Side-chain replacements in a minibinder against a bacterial thioredoxin-like protein

The surface we are looking at belongs to a bacterial thioredoxin-like fold domain-containing protein. The binder covered a patch of helices and loops where leucines, valines and aromatic rings lay beside positively charged arginine and lysine side chains. None of these binders was made or tested, so every structure and outcome is a computed prediction.

Here is the target: MTFAAILEPEKILLEVVYKADYCLLCLYMDQTVQEVIKRYQGFVDYRRVEFLRGDGRRRFLELSYSLYGEKGVHQQFRVAPVPSLFIDGELVFDAIPPVFELEEAIEEAIGNRR

And here is the starting binder: MSPDDKLFFKLLIDYARDFLADTKMKAGLSDDEFDSYYNILISLVENGNFDEADAVMDELEALQ

Predicted structure:
Amino acid sequence: MTFAAILEPEKILLEVVYKADYCLLCLYMDQTVQEVIKRYQGFVDYRRVEFLRGDGRRRFLELSYSLYGEKGVHQQFRVAPVPSLFIDGELVFDAIPPVFELEEAIEEAIGNRR
Amino acid sequence: MSPDDKLFFKLLIDYARDFLADTKMKAGLSDDEFDSYYNILISLVENGNFDEADAVMDELEALQ
């Protein structure tokens, strides 16, 4: 194992399940996350999972399968909440969190990586 | 139709309507243009042509 592979652990990944800009809850969660993660520059990667478009559809299925299994998704139509925030592929918030709770979740995830 | 396609057909019908309503407001589409694009999008989604539906939506976003 090389020194470089150990010294700079990969950033945690934050993903917001995002419908569209006209979805105000999606917009506000996206804005909240983007503002808060400025404090964690270098530790966090962020992306929107635009679940109705392009590659976002596949990622949305992956996140939904991780929550409910393929049977839950296809037979019971259970899917990831919209909007929601996943950290490293795990659902953390299914509603727009207060800034303090978001900071705690990010710091915990960074600490678990380190 | 695959299970994944059935899922996205259900999700995209409501999305297509909301997307076009937003586009109509922002780009000034006529009622006839709205109806024409809606029928095109629904047909593409019903046939599992999601990449083509994406392309139509990309073109409409360029009008905004």

The binder faced the target with its first and third helices. Each replacement was made on the working design, meaning the best one so far, beginning with this sequence.

Let's begin with D5N, in the binder's first helix, where the aspartate had no lasting contact with the target. Predicted affinity sank below that of the working design. The model could not place the variant reliably, and the contacts offered no explanation.

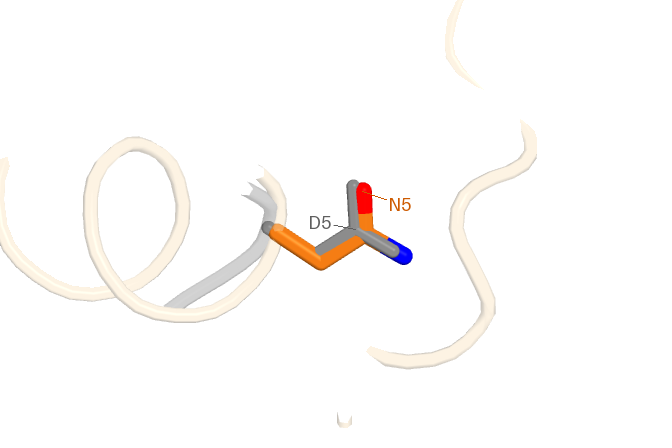
D5N, with the old side chain gray and the new one orange; target residues, blue in other close-ups, are too distant to appear. The close-ups each come from a single predicted structure, whose polar contacts are dashed; the text counts only contacts that most of the models share.

Further along that helix, D18L replaced an aspartate that formed a salt bridge with target K19 and rested against target Y22. The model said this greatly weakened the interface. No dependable pose emerged, plausibly because leucine cannot pair with the lysine's charge.

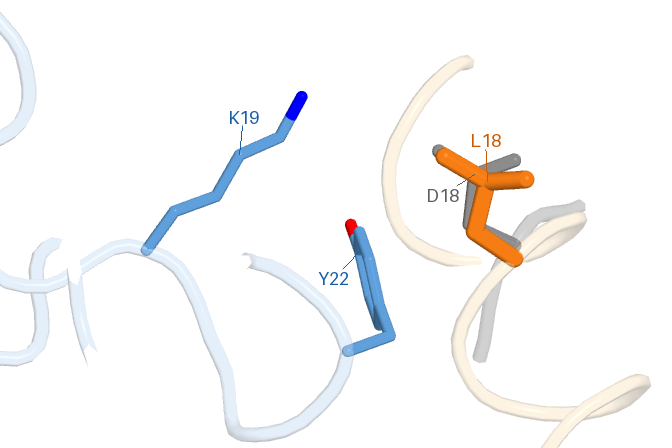
D18L beside target K19 and Y22.

Next came D51I, in the third helix, where the aspartate paired with target R57. Predicted binding was sharply diminished. The binder's placement became uncertain, and the lost salt bridge was the likely cause.

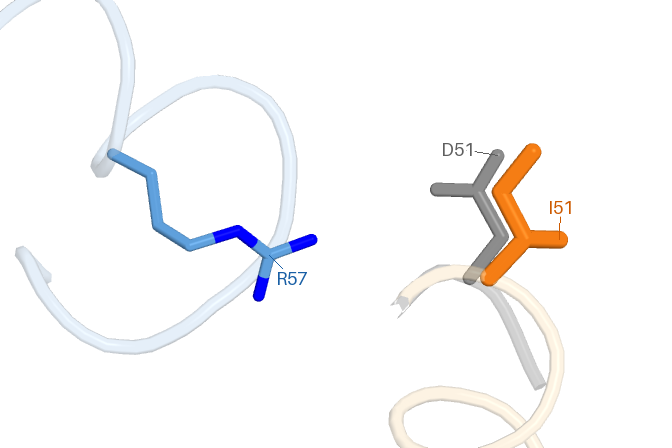
D51I, laid onto the earlier design's pose, with target R57.

L11I changed a first-helix leucine that only grazed target L52 and F60. The computed effect was unfavorable, and the pose was unresolved. Isoleucine branches next to the backbone, which may have suited the helix or the available space less well.

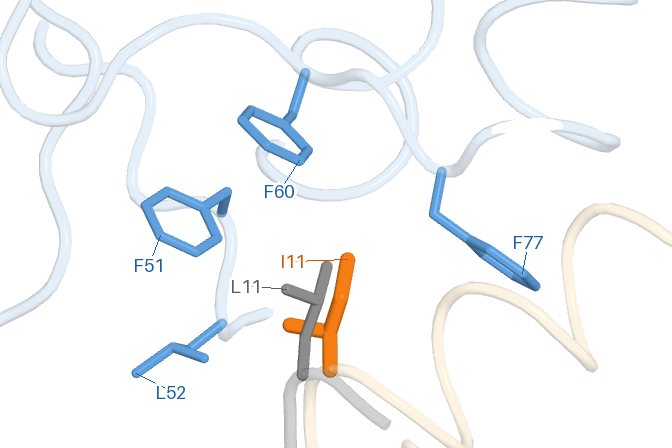
L11I among target F51, L52, F60 and F77.

D51W returned to the aspartate paired with target R57. In predicted binding, this design was far inferior to the working design, and it had no reliable pose. A large ring, like isoleucine before it, apparently could not stand in for the negative charge.

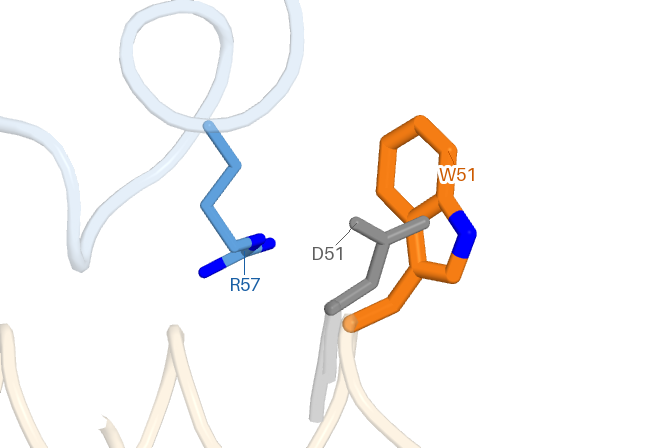
D51W, laid onto the earlier design's pose, with target R57.

L12V shortened a first-helix leucine that lay against target L52. Expected affinity fell below that of the working design. The new contacts could not be trusted, but valine's weaker preference for helices may have contributed.

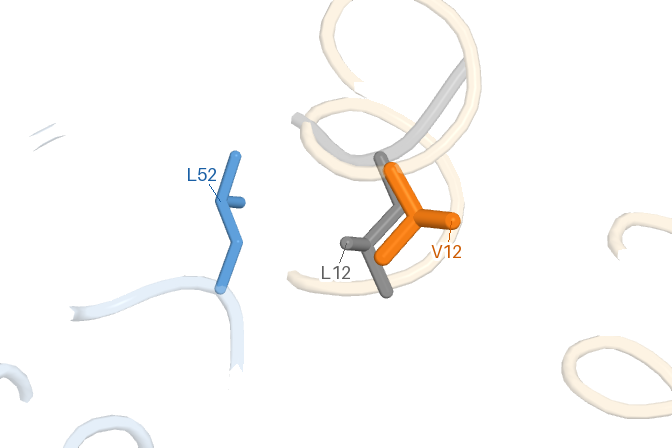
L12V beside target L52.

F50A and D51T came together in the third helix, where the phenylalanine leaned on target R57 and the aspartate paired with its charge. The model reported a much weaker interface and no convincing arrangement. Lost support around that arginine was the probable reason, though the replacements' effects could not be separated.

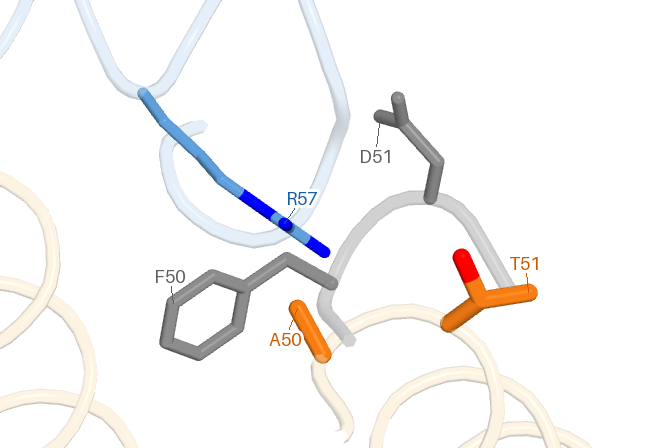
F50A and D51T with target R57.

Now consider D58Q, at a third-helix aspartate that made a salt bridge with target R53. Modelled binding was greatly reduced, and the pose was doubtful. Glutamine is polar but neutral, suggesting that the charge itself mattered.

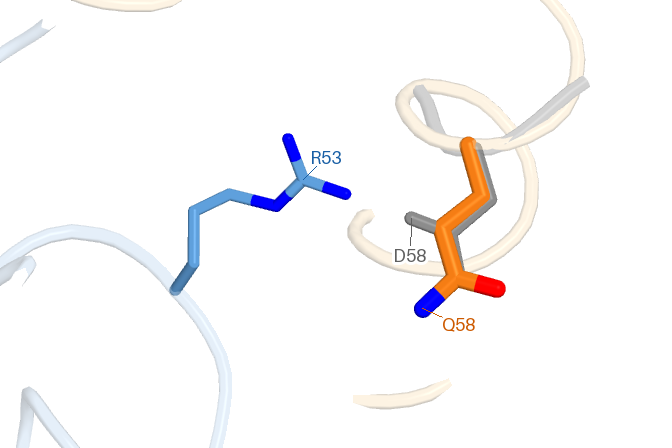
D58Q, laid onto the earlier design's pose, with target R53.

D22A trimmed a first-helix aspartate that touched target Y22. The predicted effect was unfavorable. The model settled on no clear placement, perhaps because alanine offered the tyrosine too little surface or polarity.

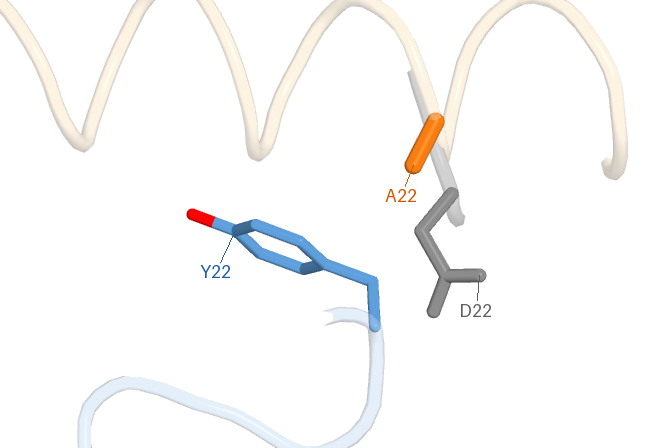
D22A beside target Y22.

F19E and D22W changed that same aspartate along with a nearby binder phenylalanine, which brushed target Y22 and R53. Together they made the binder inferior in computed binding. Without a trustworthy pose, neither the added charge nor the added bulk could be singled out. The starting sequence remained the working design.

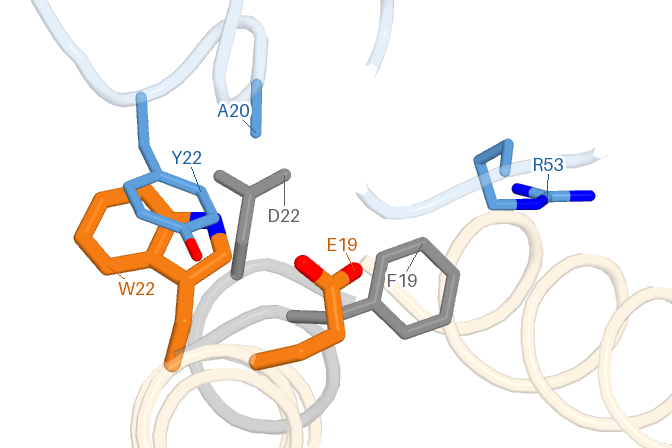
F19E and D22W with target A20, Y22 and R53.

F8L and D18E were both in the first helix. The phenylalanine had rested against target R57, F60 and L61, while the aspartate engaged target K19 and Y22. Predicted affinity rose above that of the working design, and both replacements were carried forward.

Binder L8 still touched target R57 and L61. Binder E18 kept the salt bridge and packing, and added a hydrogen bond to target Y22. Glutamate's longer reach may have helped, or leucine may have fitted more easily, but neither was tried alone.

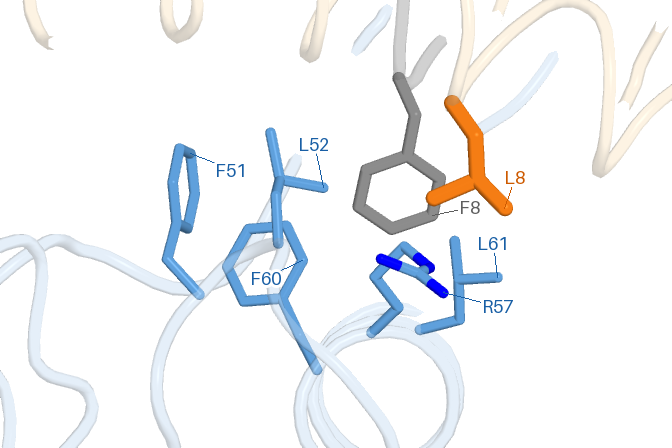
F8L among target F51, L52, R57, F60 and L61.

L7V altered a leucine early in the first helix that lay against target F77. The model said the interface strengthened, so this became the working design. Valine met target V73 and H74, suggesting that a compact side chain nestled better against that target helix. The hydrogen bond from binder E18 to target Y22 disappeared, so it was apparently dispensable.

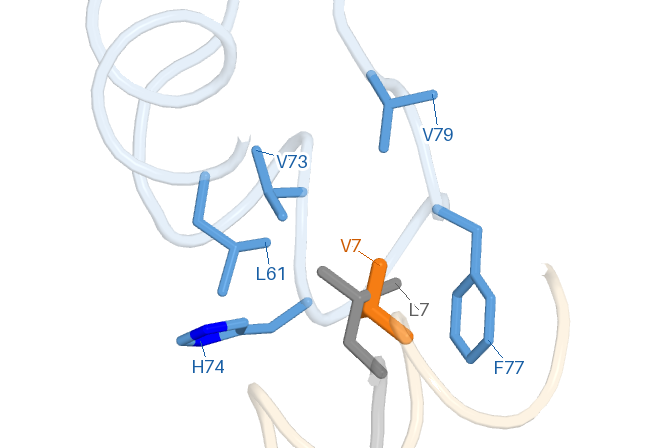
L7V among target L61, V73, H74, F77 and V79.

Then came E18L, at the glutamate that paired with target K19 and touched target Y22. Predicted binding was greatly diminished, and the glutamate stayed.

Leucine still reached the tyrosine but lost the salt bridge. Elsewhere, binder L11 and Y15 shifted partners, binder D54 gained a backbone hydrogen bond to target R53, and binder D51 lost its salt bridge with target R57. Taken with D18L, this pointed to a need for negative charge opposite the lysine.

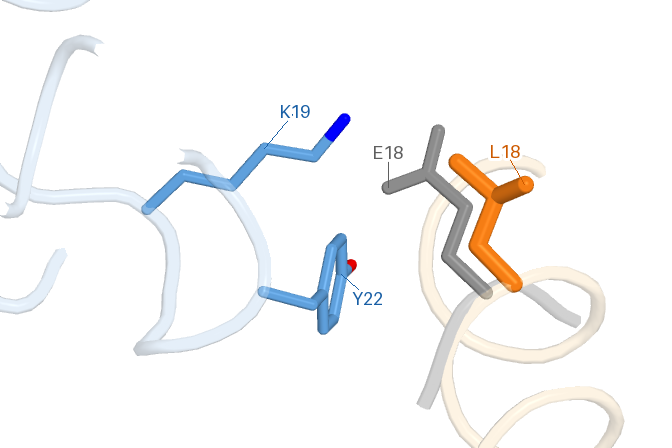
E18L beside target K19 and Y22.

L12F put an aromatic ring in place of the leucine resting on target L52. The computed effect was strongly favorable, and the replacement joined the working design. Yet phenylalanine only skimmed that target leucine, so the contacts did not explain the gain. Since valine had fared worse here, a larger side chain may have helped support the binder's own helices.

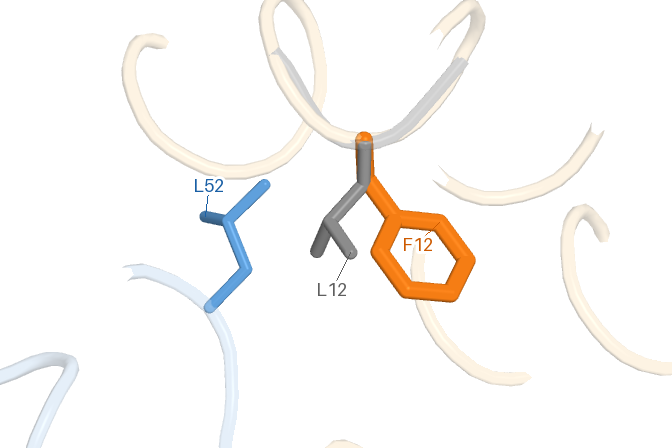
L12F beside target L52.

V7F enlarged the valine, which by then touched target V73, H74 and F77. In predicted binding, the result was far inferior to the working design, and it was dropped.

The ring kept those neighbors and also reached target L61 and V79. Binder D5 gained a salt bridge with target R58, and binder D54 a backbone hydrogen bond to target R53. However, binder P3, L11 and D51 lost their respective contacts with target H74, L52 and R57. The extra bulk probably pushed the binder out of its better seating.

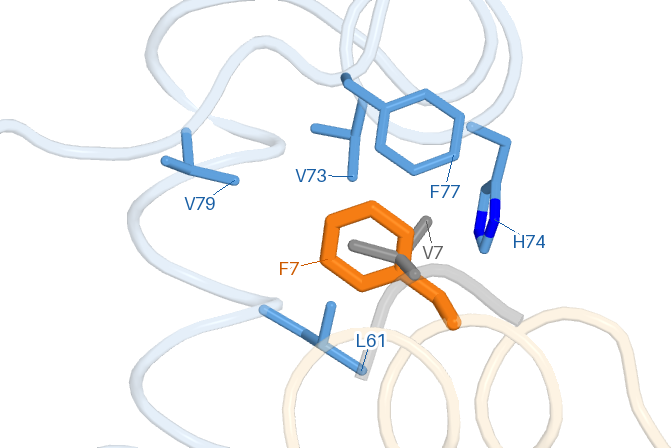
V7F among target L61, V73, H74, F77 and V79.

K6R and I13K changed a first-helix lysine that grazed target F77 and an isoleucine with no persistent target contact. Expected affinity stayed about level, and the working design was retained. The arginine likewise only brushed the ring, and the new lysine found no steady partner, so both positions seemed peripheral.

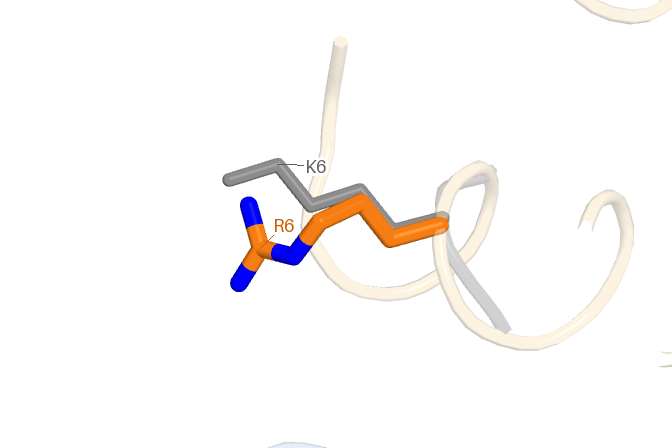
K6R, with no target residue near enough to be drawn.

The best design overall therefore carried L7V, F8L, L12F and D18E. Its predicted binding was far better than that of the start, and its interface was modelled with confidence.

Here is its sequence: MSPDDKVLFKLFIDYAREFLADTKMKAGLSDDEFDSYYNILISLVENGNFDEADAVMDELEALQ

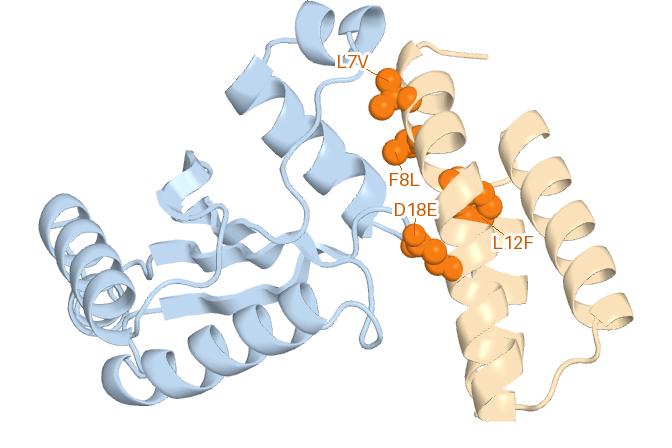
The final complex, with the target pale blue, the binder pale orange and the changed side chains as orange spheres.

So what did this target want? Along the binder's first helix, the predictions favored hydrophobic side chains of particular sizes. Compact V7 met target V73, H74 and F77, while binder L8 and L11 covered the patch around target L52, F60 and L61. Phenylalanine was preferred at position 12 despite little direct contact. Binder P3, D4, K10 and Y15 also lined the interface, though they were never varied.

The predictions also favored acids facing the target's positive charges: binder E18 at target K19, binder D51 at target R57, and binder D58 at target R53. Binder D54 and E61 added salt bridges in that arginine patch, with binder F50 and M57 packed alongside, while binder D22 rested on target Y22.

What the predictions argued against was neutralizing binder position 18, 51 or 58, putting a bulky ring at 7, trimming 22 to alanine, or branching close to the backbone at 11 or 12. They favored matched charges and a comfortable fit over simply touching more of the target.